Designing a minibinder for the strand surface of a MoaF-like protein

This site asks a binder to cover a broad patch of beta strands where valines, a methionine and tyrosines lie among polar and charged side chains. Burying the greasy groups is favorable, but any polar group covered along with them gives up water and needs a new partner. The target is a MoaF-like domain-containing protein from Pseudomonadota, and the binder is a helical miniprotein of 63 residues. All structures and binding effects here are computed predictions, with no experimental measurements behind them.

Target sequence: MKKALSVLLLSGLLATSATISAQEIDPHAVPLATASEFIATGKSYNVDFGDQKFRLDFKSPAEMTFTSPDGKNKADVAITTTKVGDGVYMIYWSRRAGQHVVHVDDFKNGVSYTNIVLPDGSISRRQGTLIEIK

Starting binder: MSEEERAREDAAYEEFVEQLYEASGGDKEKAVRIRDAILSLVRNPEARRRMSPAPLRVLRRLQ

Predicted starting complex, target first:
């Protein structure tokens, strides 16, 4: 199933396999972050790139809500998350306007690096802070 | 690190790449844009310093 990643994204790790955890954990076979591994699960963050700011609420390594500073633009998005270092995750999602967003988020040091591919194919690059909202 | 151990680590990140491409829904233009976003991040020295070797090996191959 191609890693039928689509299947995984849809429901696989969510529904049926959740109760059989011990034999499912192969440290070499799981590129996606699990809820227990993802440091940001259940937490909220302010991301500040200087010219752009967002609130990110991580429900799981597969689901996040982002909110604009004025609260008027809020969206629940499916995300794809993998651990790429100690407390560091690469996170991808897309927006309906044709934007493709990739972050490298260092949750331990509070730093975010983002590349956004815009509809015309150009790339917007930002970096900034990633601060937990307690 | 042995060659076999490295291959196992790489396979895990190759799976992540497949999942990203499946998120494109089979649209080749979207897949190229996802690849370009990843490569631009992997080529950023500051972002790269935050990453371990295995994801870097795999993600750099997306050319």
């Amino acid at each position: 199933m191609k890693k039928a990643l689509s299947v995984l994204l849809l429901s696989g790790l969510l529904a049926t396999s959740a109760t059989i955890s011990a034999q499912e954990i192969d440290p070499h076979a799981v590129p996606l972050a699990t809820a227990s591994e993802f440091i940001a699960t259940g937490k909220s963050y302010n991301v500040d790139f200087g010219d752009q700011k967002f609130r990110l609420d991580f429900k799981s390594p597969a689901e996040m809500t982002f909110t604009s500073p004025d609260g008027k633009n809020k969206a629940d998005v499916a995300i794809t998350t993998t651990k790429v270092g100690d407390g560091v995750y690469m996170i991808y999602w897309s927006r309906r306007a044709g934007q493709h967003v990739v972050h490298v988020d260092d949750f331990k040091n509070g730093v975010s690096y983002t590349n956004i591919v815009l509809p015309d194919g150009s790339i917007s690059r930002r970096q900034g802070t990633l601060i937990e909202i307690k | 690190m042995s060659e076999e151990e490295r291959a196992r680590e790489d396979a895990a990140y190759e799976e992540f790449v497949e999942q990203l491409y499946e998120a494109s829904g089979g649209d080749k233009e979207k897949a190229v844009r996802i690849r370009d976003a990843i490569l631009s991040l992997v080529r950023n020295p500051e972002a790269r310093r935050r990453m371990s070797p295995a994801p870097l090996r795999v993600l750099r191959r997306l050319q």

Each variant is built on the current lead, initially the starting binder, and every swap is in the binder.

The first variant combines Q19E and A47G. Gln19, in helix 1, rests against the target's Leu32, and Ala47, in helix 3, against its Tyr113. In this binder, the pair sharply reduces predicted binding. No reliable bound structure emerges, so the cause could be the new negative charge, glycine's tendency to loosen a helix, or both.

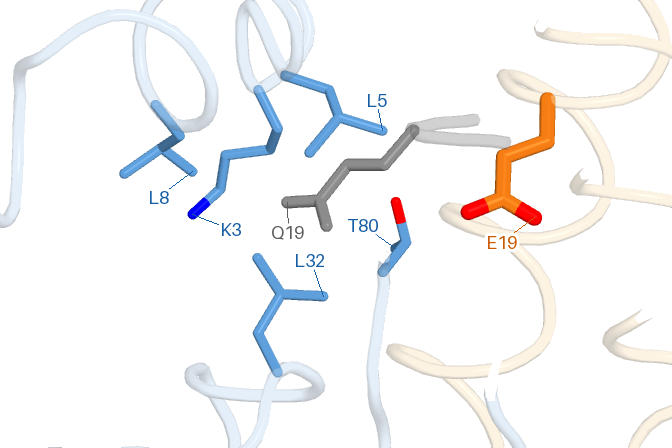
Q19E overlaid on the earlier pose, with the old side chain gray, the new one orange, and target residues including Leu32 and Thr80 blue. In every panel, a dashed line is a polar contact in that particular model; the text goes by what most predictions agree on, which may be fewer bonds.

Next come A47L and P55E. Ala47 touches target Tyr113, while Pro55, in helix 4, lies against target Val84. The binder bearing these swaps is predicted to stick far worse than the current lead. It cannot be placed with confidence. Leucine may crowd the tyrosine, and glutamate may be a poor neighbor for the nonpolar valine.

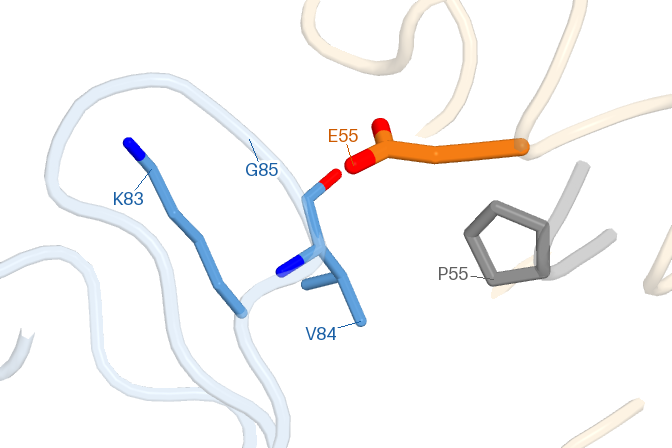
P55E beside target Lys83, Val84 and Gly85.

A37F and S40E both fall in helix 2, where Ala37 meets target Val102 and Ser40 hydrogen-bonds to target Asn115 and Arg125. Modelled binding deteriorates after these swaps. There is no dependable pose to inspect, but both enlarge a small residue facing the strands, so crowding is plausible.

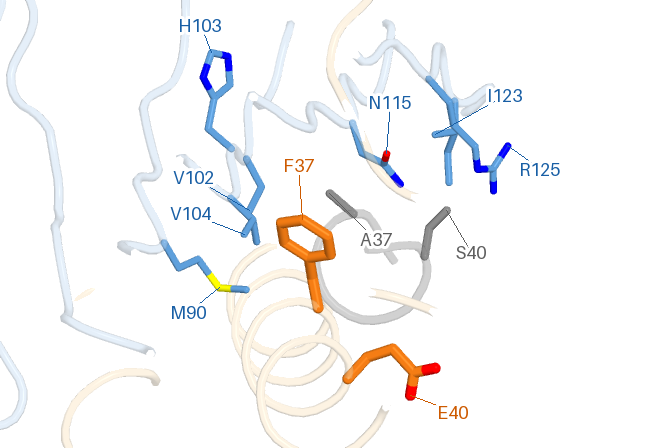
A37F and S40E overlaid on the earlier pose, near target Val102, Asn115 and Arg125.

I38A changes a helix 2 isoleucine that leans on target Val102. Predicted affinity turns out much lower. The binding mode becomes uncertain, and the likely explanation is that alanine's lone methyl leaves too little hydrophobic surface to cover this spot.

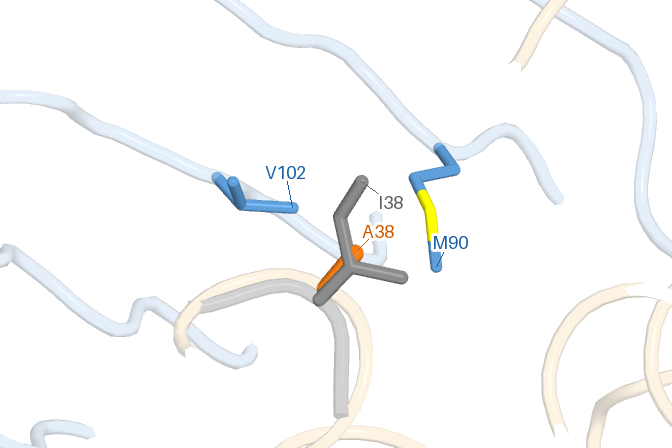
I38A with target Met90 and Val102.

Another variant pairs I34L with M51L. Ile34, in helix 2, contacts target Tyr92, and Met51, in the loop after helix 3, contacts target Val84. Together the swaps reduce computed binding. No trustworthy complex results. Both positions stay hydrophobic, which suggests that shape matters at one or both.

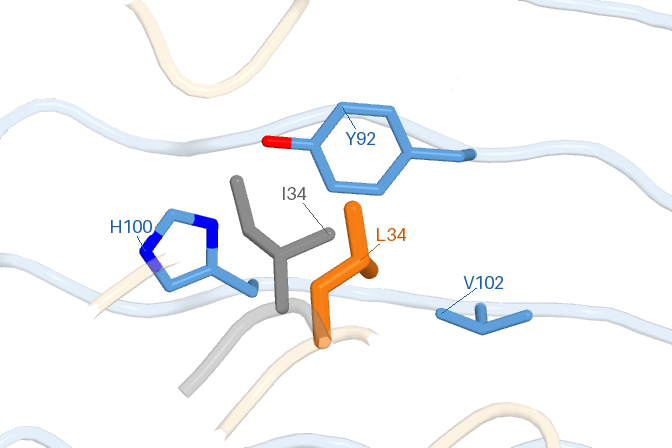
I34L with target Tyr92, His100 and Val102.

A37R and E46Y replace the alanine over target Val102 and a helix 3 glutamate that lies along target Tyr113 and hydrogen-bonds to target Gln127. This variant is expected to hold the target far less well than the current lead. Its placement is unresolved. Arginine may force bulk and charge onto a nonpolar spot, while tyrosine may fail to reproduce the glutamate's hydrogen bond.

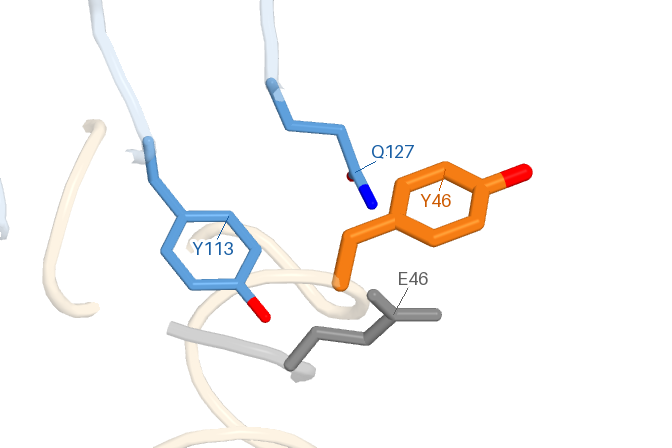
E46Y overlaid on the earlier pose, with target Tyr113 and Gln127.

E22R comes with P55A. Glu22, in helix 1, has no lasting contact with the target, whereas Pro55 touches target Val84. Predicted binding weakens after this pair. With no convincing pose, the effect of reversing a charge cannot be separated from that of losing the proline ring.

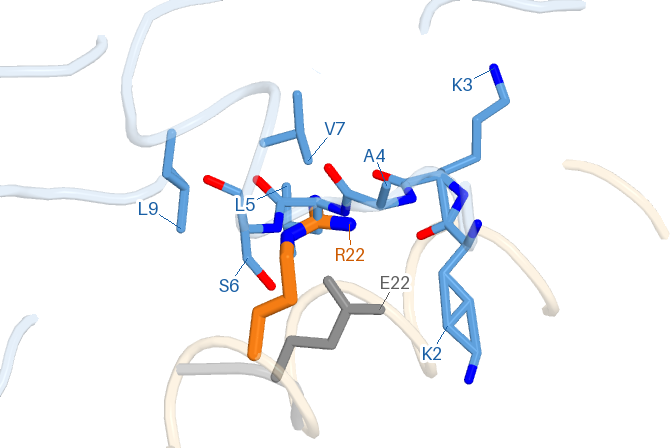
E22R overlaid on the earlier pose, near target Lys2, Lys3 and Leu5.

Q19E is then combined with S52P. Gln19 sits against target Leu32, and the binder's loop residue Ser52 hydrogen-bonds to target Val84, backbone to backbone. Computed affinity comes out far lower. The model settles on no clear arrangement. Proline lacks both an amide hydrogen and a hydroxyl, so it could disrupt the loop's pairing, but the glutamate may be responsible instead.

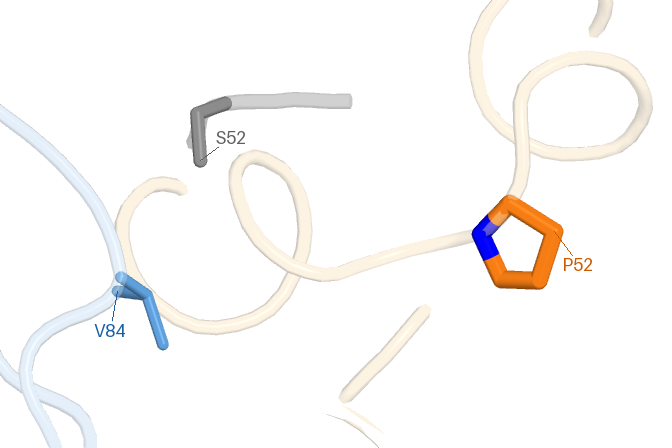
S52P overlaid on the earlier pose, next to target Val84.

Q19E alone turns the amide beside target Leu32 into a carboxylate of nearly the same size. In this binder, the swap greatly reduces predicted binding. Although no reliable pose is available, the similar shape points to charge as the problem. This swap could account for both earlier losses that included it, so those say little about A47G or S52P.

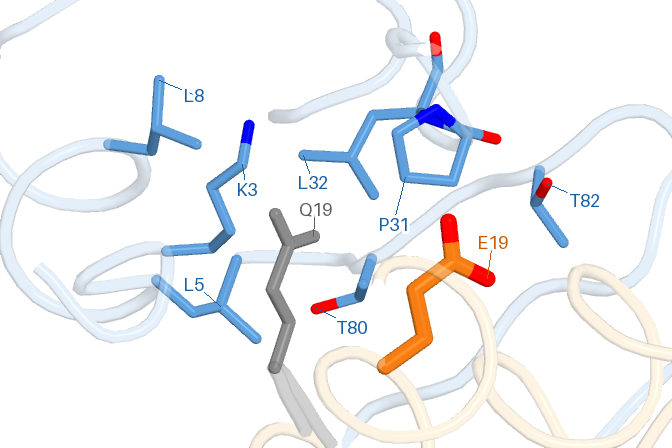
Q19E overlaid on the earlier pose, near target Pro31, Leu32, Thr80 and Thr82.

R50E reverses a charge in helix 3. Arg50 forms a salt bridge with target Asp106, hydrogen-bonds to target Tyr113 and lies against target Val88. The binder bearing this swap is predicted to stick much worse than the current lead. Its bound geometry is uncertain, but glutamate probably turns attraction to the aspartate into repulsion and is too short to replace the arginine's packing.

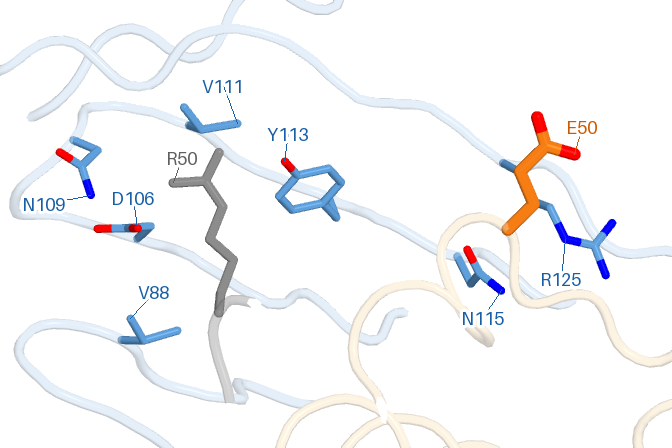
R50E among target Val88, Asp106 and Tyr113.

I38V trims a single carbon from the isoleucine that touches target Val102. Modelled binding improves greatly, and this variant becomes the current lead. The binder shifts, Val38 reaches target Met90 as well as Val102, and the backbone of binder Ala37 gains a hydrogen bond to target Asn115. Taken with the alanine result, this suggests a narrow size preference: valine keeps a branched hydrophobic surface while letting helix 2 settle more favorably.

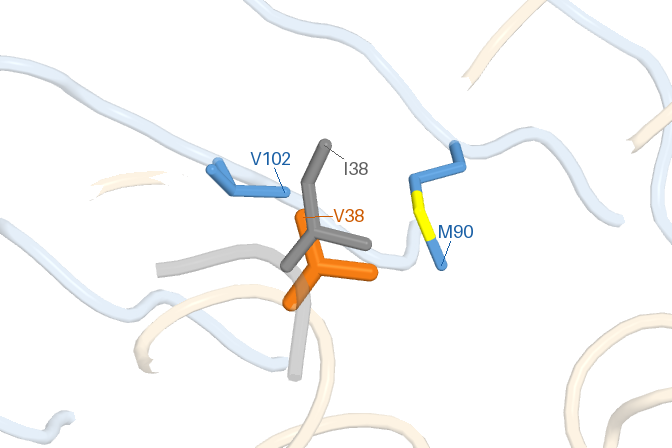
I38V with target Met90 and Val102.

With Val38 carried forward, the next swaps are N44D and P55A. Asn44, in the loop after helix 2, only grazes target Tyr113, and Pro55 rests on target Val84. Predicted affinity turns out far lower. In a shifted pose, Asp44 forms a salt bridge with target Arg125, and Ala55 touches target Leu32 and Val84. Binder Gln19 gains contact with target Thr80 and Thr82, and binder Ala37 with target Val102. However, binder Tyr13 leaves target Thr82, Val84 and Met90, and losing that aromatic cover may outweigh the gains.

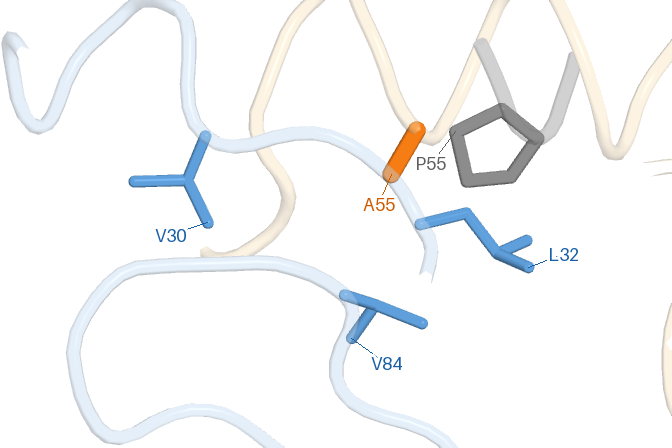
P55A with the old binder overlaid on the new pose, near target Val30, Leu32 and Val84.

N44D is also tried with Q19K, changing the asparagine that skims target Tyr113 and the glutamine against target Leu32. In this binder, the pair boosts predicted binding, and both swaps join Val38 in the current lead. Lys19 touches target Thr80 as well as Leu32, while Asp44 has no persistent partner. As the pose adjusts, binder Ser40 loses its hydrogen bond to target Arg125, and binder Arg50 leaves target Val111. Lysine's longer hydrocarbon stem and positive charge may suit a spot where glutamate fares badly, but neither swap is tested alone, so the credit belongs to the pair.

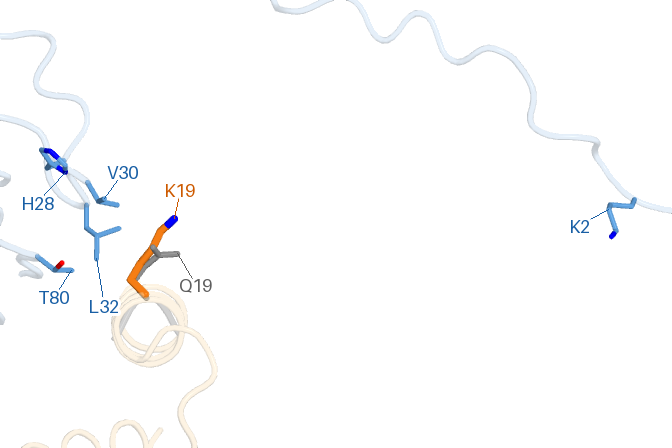
Q19K near target Val30, Leu32 and Thr80.

On that background, E15R and P55A alter a helix 1 glutamate touching target Leu32 and the proline on target Val84. The resulting binder is expected to stick worse than the current lead. Arg15 only brushes target Val30 and Leu32, while Ala55 stays on target Val84. The binder moves, bringing its Arg33 to target His100 and its Ala37 to target Val102, and restoring the bond from its Ser40 to target Arg125. Binder Tyr13 again loses its contacts, a plausible source of the decline.

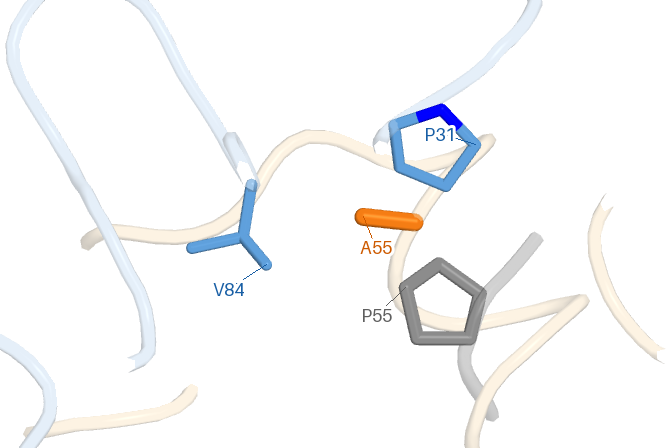
P55A with the old binder overlaid on the new pose, near target Pro31 and Val84.

V32E is paired with P55A next. Val32, in helix 2, makes no consistent target contact, and Pro55 meets target Val84. Computed binding deteriorates severely. No well-defined complex is available to explain why, and the glutamate's share of the loss is unknown.

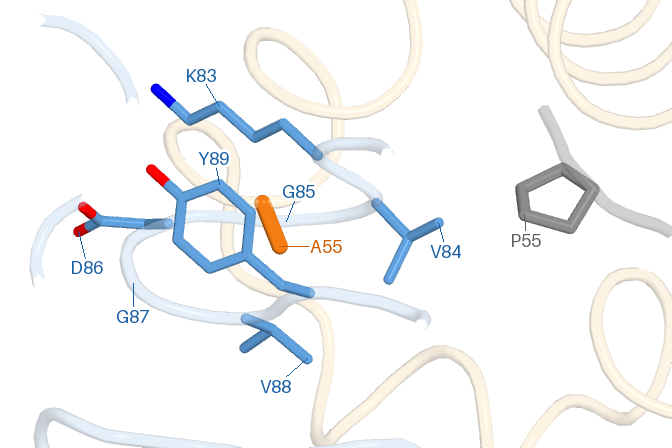
P55A overlaid on the earlier pose, along target Lys83 through Tyr89.

A47V with P55A changes the alanine on target Tyr113 and the proline on target Val84. Predicted affinity ends up much lower. Val47 reaches target Val104 as well as Tyr113, and Ala55 keeps the proline's partner. The shifted binder adds contacts from its Ala12, Ala37 and Ser40 to target Pro31, Val102 and Arg125, respectively. These apparently fail to compensate as its Tyr13 once more comes away from the strands.

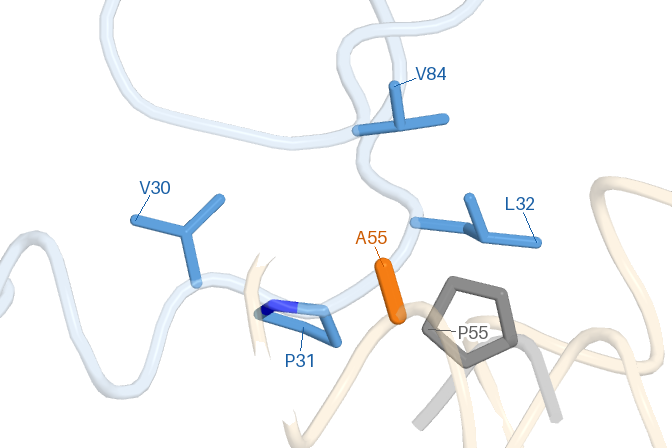
P55A with the old binder overlaid on the new pose, near target Val30, Pro31, Leu32 and Val84.

P55A by itself removes the ring that sits against target Val84. This swap strongly reduces predicted binding. Ala55 still touches that valine, and binder Arg33, Ala37 and Leu59 pick up target His100, Val102 and Met90, respectively. Yet the pose shifts and binder Tyr13 loses target Thr82, Val84 and Met90, as in every Ala55 variant with an interpretable structure. The rigid proline probably helps hold the binder in an orientation that seats the tyrosine. Since P55A is enough to cause a large loss, its earlier companions cannot be judged harmful from those pairs.

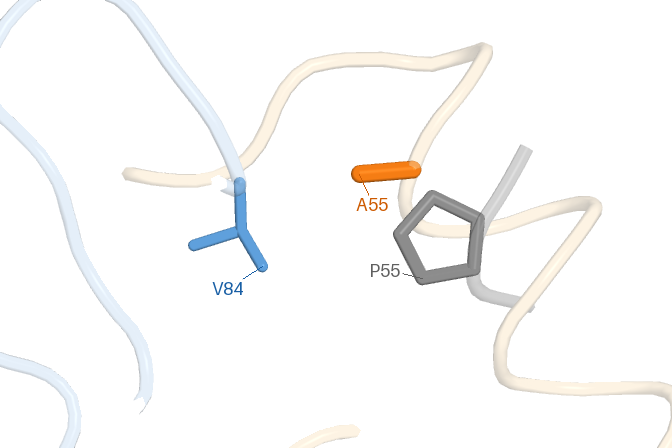
P55A with the old binder overlaid on the new pose, beside target Val84.

The best design overall carries I38V, Q19K and N44D. It is predicted to bind far better than the starting binder, and its interface is modelled with confidence.

Final binder: MSEEERAREDAAYEEFVEKLYEASGGDKEKAVRIRDAVLSLVRDPEARRRMSPAPLRVLRRLQ

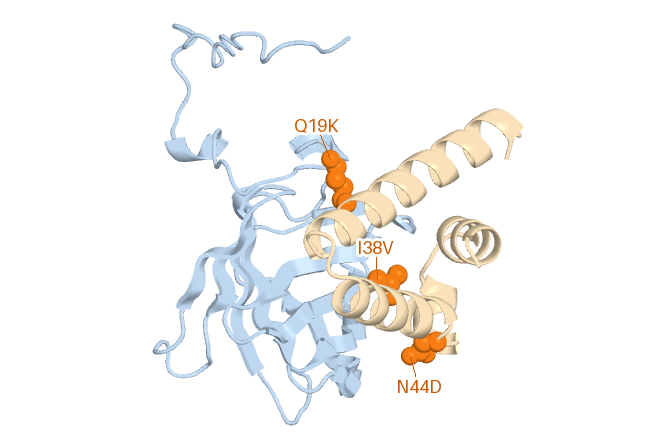
The final complex, with the target pale blue, the binder pale orange and the side chains changed by Q19K, I38V and N44D as orange spheres.

The predictions favor a closely fitted hydrophobic cover for these strands. In the final model, the binder's aromatic Tyr13 and Phe16 lie over the region around target Thr82 and Met90, its Leu20 and Ile34 meet target Tyr92, and its Val38 and Leu41 cover target Val102. Size matters at binder position 38, where valine does much better than isoleucine and alanine much worse. Around target Val84, the favored arrangement keeps binder Met51 and especially Pro55.

Polar contacts complete the modelled interface: binder Arg50 pairs with target Asp106, binder Ser40 and the Ala37 backbone bond to target Asn115, binder Glu46 bonds to target Gln127, and binder Ser52 pairs with the backbone of target Val84. Lysine is favored at binder position 19, at least alongside Asp44.

The clearest things to avoid in the binder are glutamate at 19 or 50 and alanine at 38 or 55. Bulky residues at 37 also look unfavorable, though that evidence comes only from paired swaps. Judge a swap by the whole interface, because in these predictions extra contacts, even a salt bridge, do not rescue a pose that unseats binder Tyr13.